Client: The target is an LTXXQ motif family protein from Methylobacter: MRTSKLATALFLSLFIPIANAEDMAFLLNSTPTERAASQTRFMKTKLNLSQDEVTKIQEINREYAEKIEPVLKGSGISFLKMRDIKAILEQKDDALRSVLTPGQFDVYTNAKDELKQTLQQDLEHRSPL

The starting antibody Fv is: VH: QVQLQESGPGLVKPSETLSLTCTVSGFSISSNDWHWVRQAPGKGLEWLGVITSSGRTVYNTPFTSRLTISVDTSKNQFSLKLSSVTAADTAVYYCARNSSSYLDHWGQGTLVTVSS VL: EIVLTQSPDFQSVTPKEKVTITCRASQSVYRFLHWYQQKPDQSPKLLIKHASTLESGIPSRFSGSGSGTDFTLTINSLEAEDAATYYCQQDFSHPVTFGQGTKLEIK

Predicted complex (target, then binder):
């Protein structure tokens, strides 16, 4: 199976955001606090955030992790969950755009697959040592 | 234990509205999503729609103009109304609970015949 | 709309045989595929969720496998009480759809 790097990233972001319970068990076993902390650590380094930017980003990550929590762990048909989570993530991107520079936002947008991998690693090893 | 029971008229005249109620016991209706599924005699299962715990409804495409699903939390019931029925709407109607992403509890079903 | 095509439509089987039923989706549903058993004059009963997870209280002779577009329900050592119609169902894409059903009868 051969896909371009862009096509692979687009496919994953459109069809398997975080709704496949078996492939996403690390998310189901995590707290919104843990998810937000992992995302903030990744973004601080990846986007070279100033201390003021870290404070703002930390709050956005916390707020949206809490909004996602009831959809992620609640009952519901998979396509409705995926649609609702996608809508929440679009709102989060709008909030991030209001805090990040255009250049930082571009780096963030292109790094979403790397963020997903980092989140998975952090949450699978939440007591890593 | 969770139990679901369909109730309503077994015979409905063409062009009229089919109306069914599902009574839920052993569980609060406001905590889950609730589905209607039907099965024409000798045929397979057909999903009609769902009402979510937040009150949002989603209907199968052929039914969007005729189907209404609603909830009455005070009676722990949810209901189906299907308007302008024809003989093609003759079926056993099931209510079901959605847990996670699958239907883990079903009512016993009630046959509704559309006949003049 | 995702069409689920089951095979076979009907099978006459001998007790203690291994029985395999397939479900093919017209496009990937990942692992959002579930199996139900419907005995004559009864409502459907959940057997397997998310392709391969056995529902509590279901005998271990039932198993499921697959992901994407190709899924299998297996009954190891069929028992007389397993005579029923079996349906696969997806909830990955609107609308929720079921397969056409596979009817098993005992010889």

How does it sit?

Consultant: It grips a target loop and adjoining helix. Numbering runs sequentially along each chain; binder residues carry HC (heavy) or LC (light), and unprefixed residues are the target's. HC H35, HC V50 and LC V96 surround I77, LC D91 hydrogen-bonds to S78, and HC R56 pairs with D84. All structures and outcomes here are computed, not measured.

Client: If the binder carries HC S99T, where serine only grazes S75, does binding get stronger?

Consultant: No, predicted binding stays about the same. Threonine brushes S75 and G76, apparently adding little, while HC N98 loses contact with G76 and I77. The start remains the reference, the design each step is compared with.

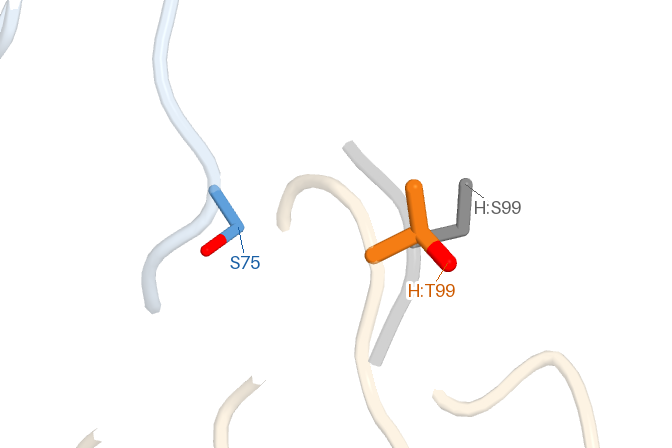
HC S99T near S75, with the old side chain gray, the new orange and the target blue. Here and below, any dashes link polar atoms that lie close in one sampled model; the description keeps to bonds found in a majority of the models.

Client: LC F32 touches A19, N20 and S78, and LC F92 touches M82. How would you classify binding with LC F32Y plus LC F92W?

Consultant: Decreased, in the prediction. No reliable pose emerges, so contacts cannot say which enlarged ring is responsible.

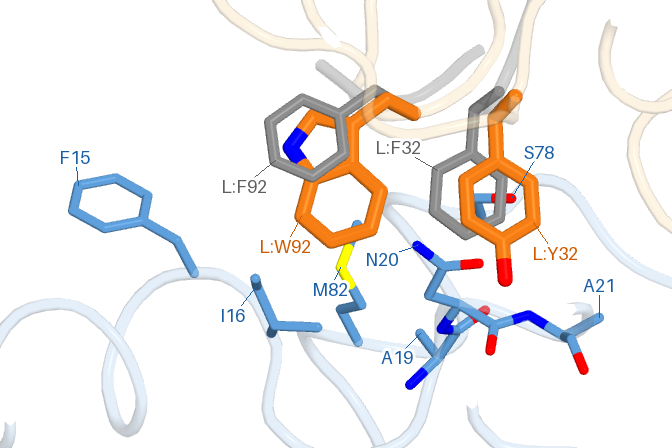
LC F32Y and LC F92W overlaid on the earlier pose, near N20, S78 and M82.

Client: LC D91 packs against I77 and hydrogen-bonds to S78 and the F79 backbone. Your verdict on LC D91K?

Consultant: Unfavourable; predicted binding goes down. The pose is uncertain, but lysine's side chain cannot accept hydrogen bonds as aspartate's does, which probably matters beside S78.

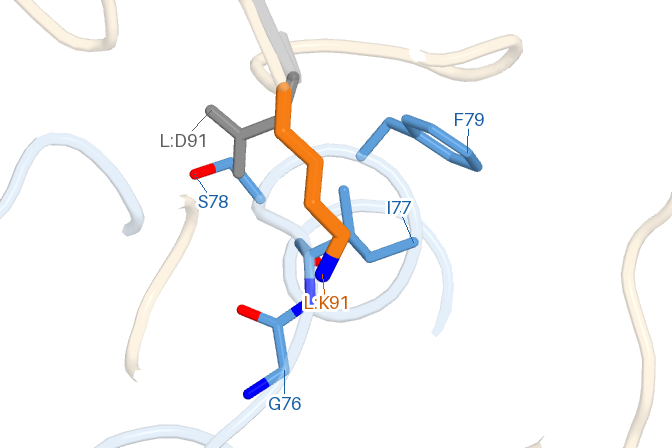
LC D91K overlaid on the earlier pose, near I77, S78 and F79.

Client: HC S100 bonds to G76 backbone to backbone, and LC H94 rests on F79. Does HC S100D with LC H94P improve or worsen binding?

Consultant: Improves it, as modelled, and this becomes the reference. Aspartate forms a salt bridge with K81 and proline keeps the F79 contact, though HC N98 loses its G76 packing and I77 hydrogen bond. Charge pairing and nonpolar packing may both contribute.

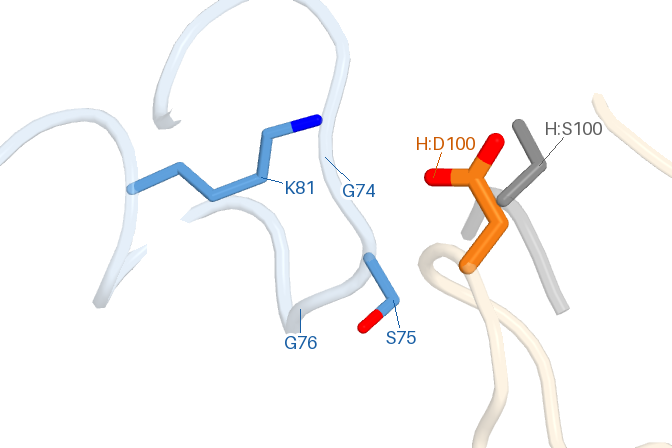
HC S100D near G76 and K81.

Client: HC S101 skims G76, I77 and S78. Weaker or stronger with HC S101T?

Consultant: Weaker, by prediction. Threonine does pack against I77 and S78, but its extra methyl may crowd the loop.

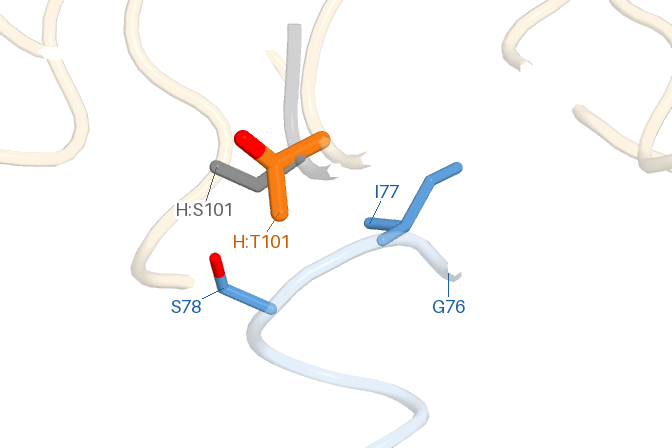
HC S101T near G76, I77 and S78.

Client: LC R31 touches A21, and LC D91 still holds I77 through F79. Would LC R31N with LC D91K strengthen binding?

Consultant: No, it is predicted to weaken sharply, with no dependable pose. Losing aspartate's bonds to S78 is again a plausible cause, though LC R31N may add to it.

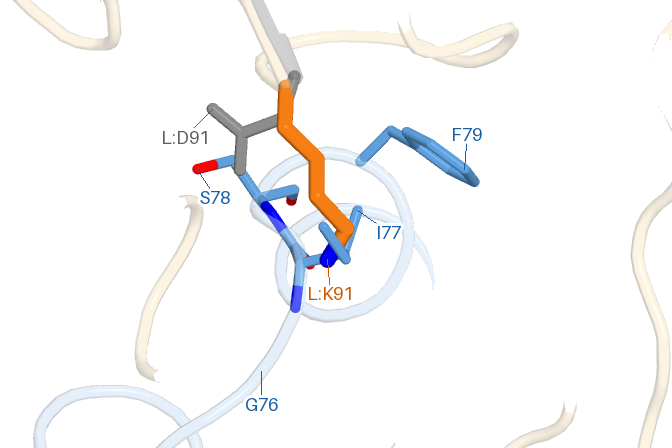
LC D91K overlaid on the earlier pose, near G76 through F79.

Client: HC V58 now leans on F79, and HC S99 shares a backbone hydrogen bond with G76. Classify binding with HC V58M plus HC S99Q.

Consultant: Greatly decreased, computationally. Longer side chains may not fit, but without a trustworthy pose that is conjecture.

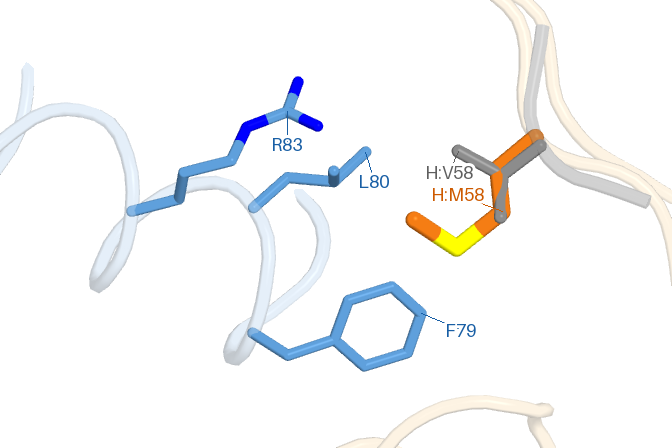
HC V58M near F79, L80 and R83.

Client: What verdict for HC T52N plus HC S99Y? The threonine hardly reaches L80, and the serine has that G76 bond.

Consultant: Very unfavourable; predicted binding falls steeply, and the pose is unresolved. Threonine is tolerated at HC 99 while both steps with larger residues fare badly, suggesting limited room, although neither isolates that position.

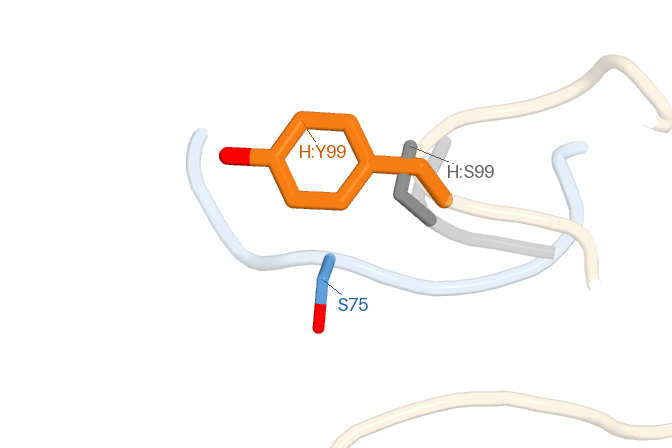
HC S99Y near S75.

Client: HC V58 and LC P94 both touch F79. Does HC V58I with LC P94H improve or worsen binding?

Consultant: Worsens it, in the model. Isoleucine sits against L80 instead, while histidine still meets F79. Valine and proline may fit that ring better, but their effects are not separated.

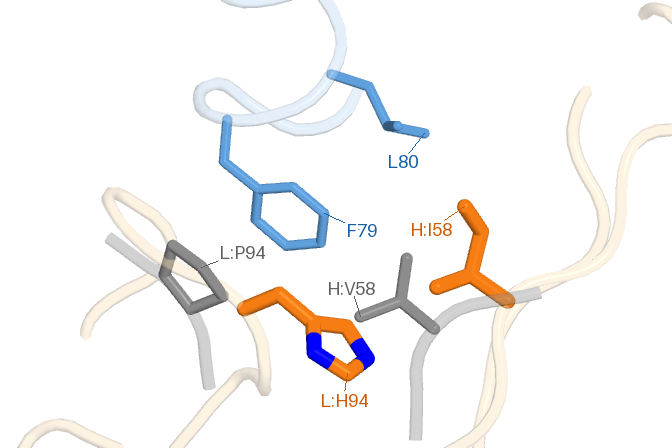
HC V58I and LC P94H near F79 and L80.

Client: LC F32 lies against S78, and LC S93 grazes F79. Weaker or stronger with LC F32Y and LC S93F?

Consultant: Stronger, as predicted, so both join the reference. Tyrosine adds M24 to its S78 contact, while phenylalanine still only grazes F79. LC Y30 gains A25 and LC F92 gains N20, so broader coverage around this second helix probably helps. Tyrosine's earlier loss alongside LC F92W may therefore reflect the tryptophan or the different background.

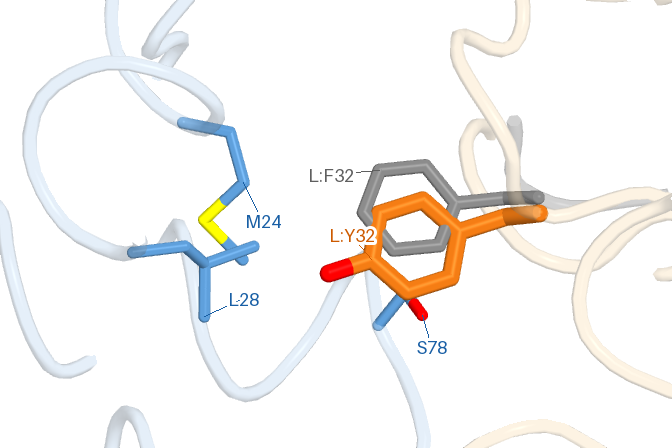
LC F32Y near M24, L28 and S78, with the old binder overlaid on the new pose.

Client: HC R56 pairs with D84 but lies near positive R83, and LC F92 covers N20, A21 and M82. Would HC R56D plus LC F92R bind more strongly?

Consultant: No, binding is expected to weaken. Aspartate pairs with R83 instead, and the new arginine keeps only M82. The pose shifts, and HC S101 and LC D91 each lose a hydrogen bond to S78, probably outweighing the new salt bridge.

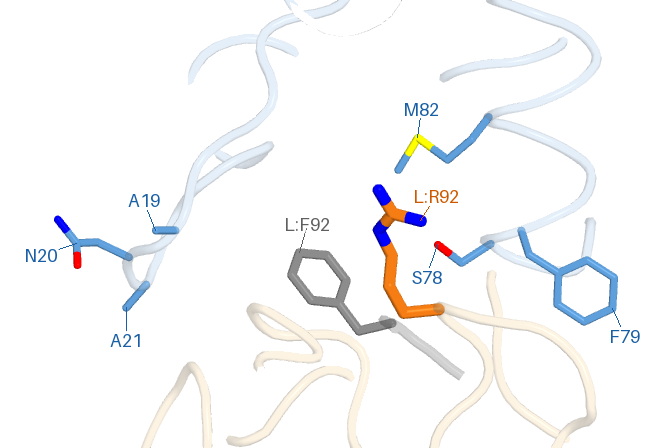
LC F92R near N20, A21 and M82.

Client: LC F93 brushes F79, and LC P94 presses against it. Classify binding with the reversions LC F93S and LC P94H.

Consultant: Decreased, as computed. Their F79 contacts look similar, but LC Y30 leaves A21 and A25 for I16, and LC Y32 loses M24. Phenylalanine, proline or both may work indirectly by positioning the light chain.

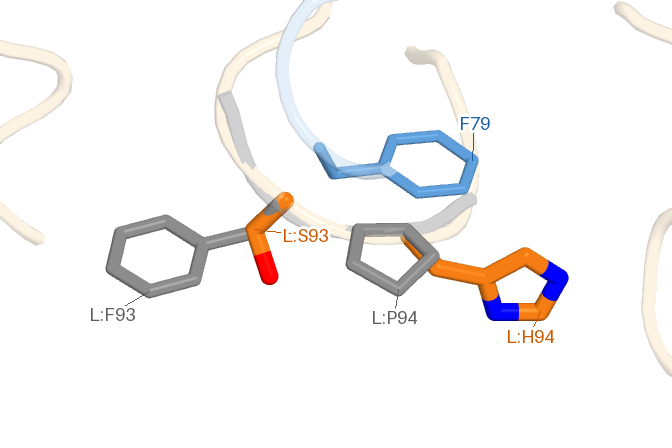
LC F93S and LC P94H near F79, with the old binder overlaid on the new pose.

Client: HC D33 touches I77, and LC Y32 touches M24 and S78. Your verdict on HC D33I with LC Y32L?

Consultant: Strongly unfavourable; predicted binding drops a long way. Isoleucine packs against G76 and I77, and leucine trades M24 for P17. The K81 salt bridge and heavy-chain hydrogen bonds to G76 and S78 disappear, and nonpolar contact apparently cannot replace them.

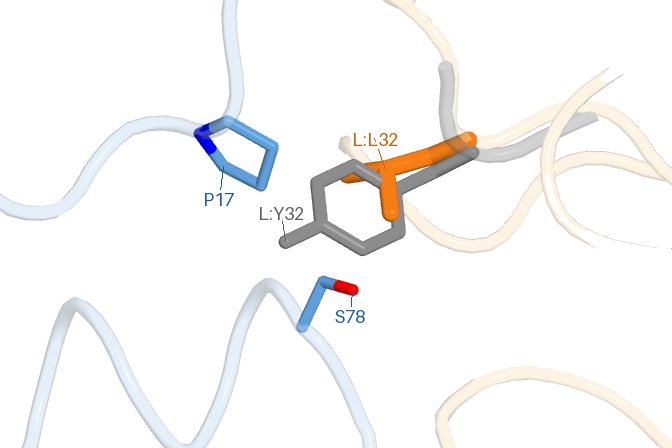
LC Y32L near P17 and S78, with the old binder overlaid on the new pose.

Client: Does LC F92L, replacing the ring on N20, A21 and M82, improve or worsen binding?

Consultant: Improves it, by prediction, and the reference takes it on. Leucine keeps A21 and M82, while LC Y30 hydrogen-bonds to N29, LC Y32 reaches L28 and LC F93 meets M82. A smaller hydrophobic side chain probably lets its neighbours settle closer.

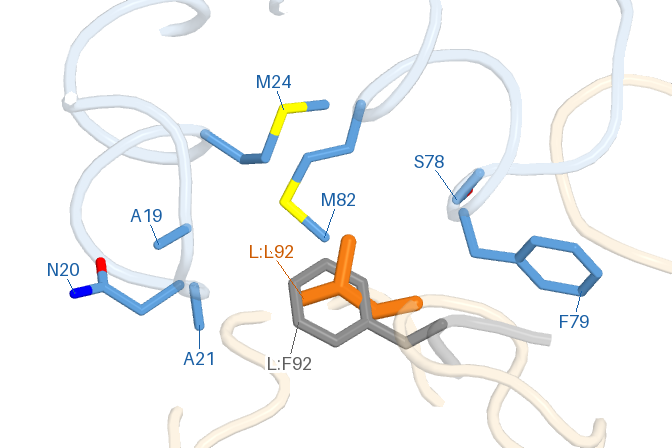
LC F92L near N20, A21 and M82.

Client: HC R56 touches L80 and pairs with D84, while LC L92 covers A21 and M82. Weaker or stronger with HC R56Y plus LC L92I?

Consultant: Much weaker, as modelled. Tyrosine touches L80 and hydrogen-bonds to R83 but cannot form the salt bridge. Isoleucine moves to S78, and in the shifted pose LC Y30 loses A25 and L28. Lost charge or altered branching could be responsible.

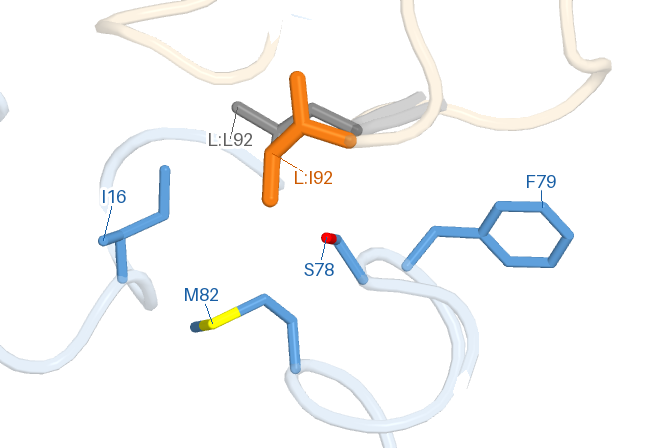
LC L92I near S78 and M82, with the old binder overlaid on the new pose.

Client: HC D33 now hydrogen-bonds to the I77 backbone. If the binder carries HC D33Q, does binding get stronger?

Consultant: No, predicted binding weakens greatly. Glutamine keeps that bond and reaches L80, but the pose shifts: HC R56 and HC V58 lose L80, and HC N98 loses its G76 bond. Aspartate's short reach or charge seems important.

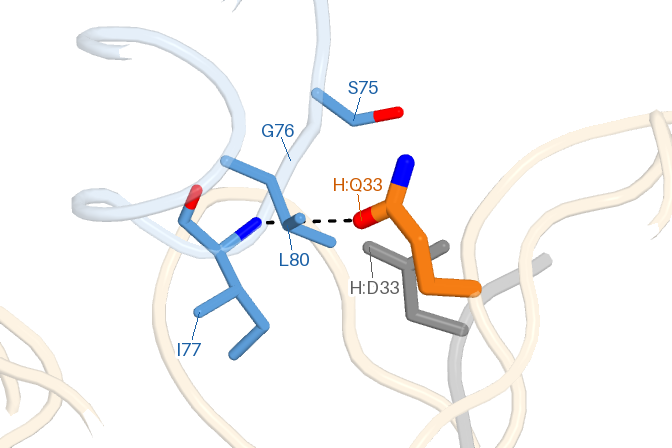
HC D33Q near G76, I77 and L80.

Client: HC N98 bonds to G76 and touches I77, while LC D91 holds I77 through F79. Classify binding with HC N98G plus LC D91E.

Consultant: Decreased, in the prediction. Glycine makes no stable contact, and glutamate keeps the hydrogen bonds but not the packing. HC S99 loses its backbone bonds and HC D100 its salt bridge, perhaps because glycine loosens their loop or glutamate alters the spacing.

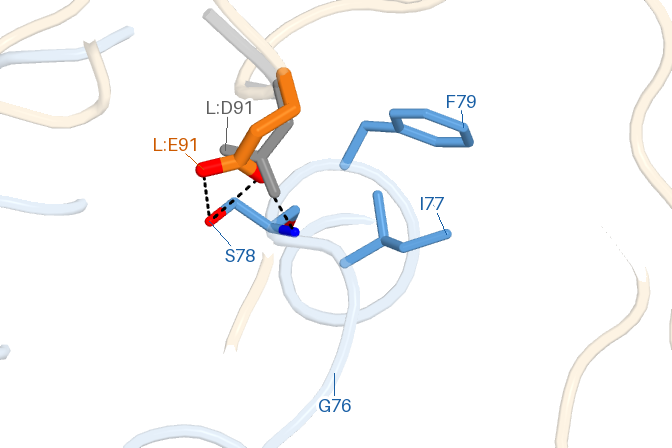
LC D91E near I77, S78 and F79.

Client: Which design comes out best overall?

Consultant: The one carrying HC S100D, LC F32Y, LC F92L, LC S93F and LC H94P. Its interface is confidently modelled, and its predicted binding far exceeds the start's: VH: QVQLQESGPGLVKPSETLSLTCTVSGFSISSNDWHWVRQAPGKGLEWLGVITSSGRTVYNTPFTSRLTISVDTSKNQFSLKLSSVTAADTAVYYCARNSDSYLDHWGQGTLVTVSS VL: EIVLTQSPDFQSVTPKEKVTITCRASQSVYRYLHWYQQKPDQSPKLLIKHASTLESGIPSRFSGSGSGTDFTLTINSLEAEDAATYYCQQDLFPPVTFGQGTKLEIK

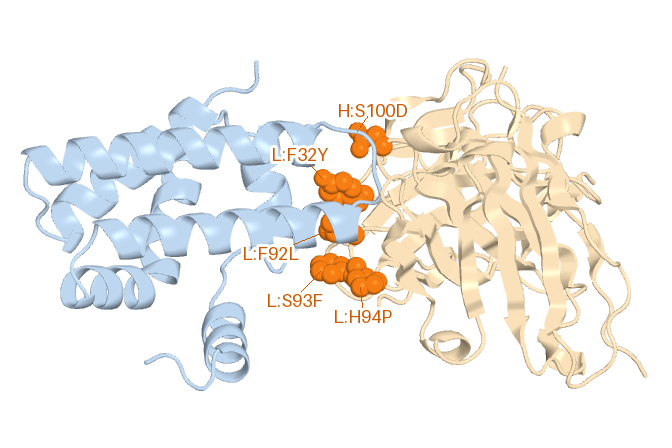
The final complex, target pale blue and binder pale orange, with changed side chains as orange spheres.

Client: So what does this target want from a binder?

Consultant: The predictions favour compact polar residues around S75 through S78: aspartates at HC 33 and LC 91, asparagine at HC 98, and serines at HC 99 and HC 101, with HC H35 against I77. Complementary charges flank them, HC D100 for K81 and HC R56 for D84.

On the helices they favour nonpolar packing: HC V58 and LC P94 on F79, LC L92 and LC F93 on M82, and LC Y30 and LC Y32 along A21 through N29. Among the gains, only the leucine's is isolated.

They argue against lysine at LC 91, glutamine at HC 33 and threonine at HC 101. Less certainly, since those substitutions come paired, avoid bulk at HC 99, tryptophan, arginine or isoleucine at LC 92, and removing the positive charge at HC 56.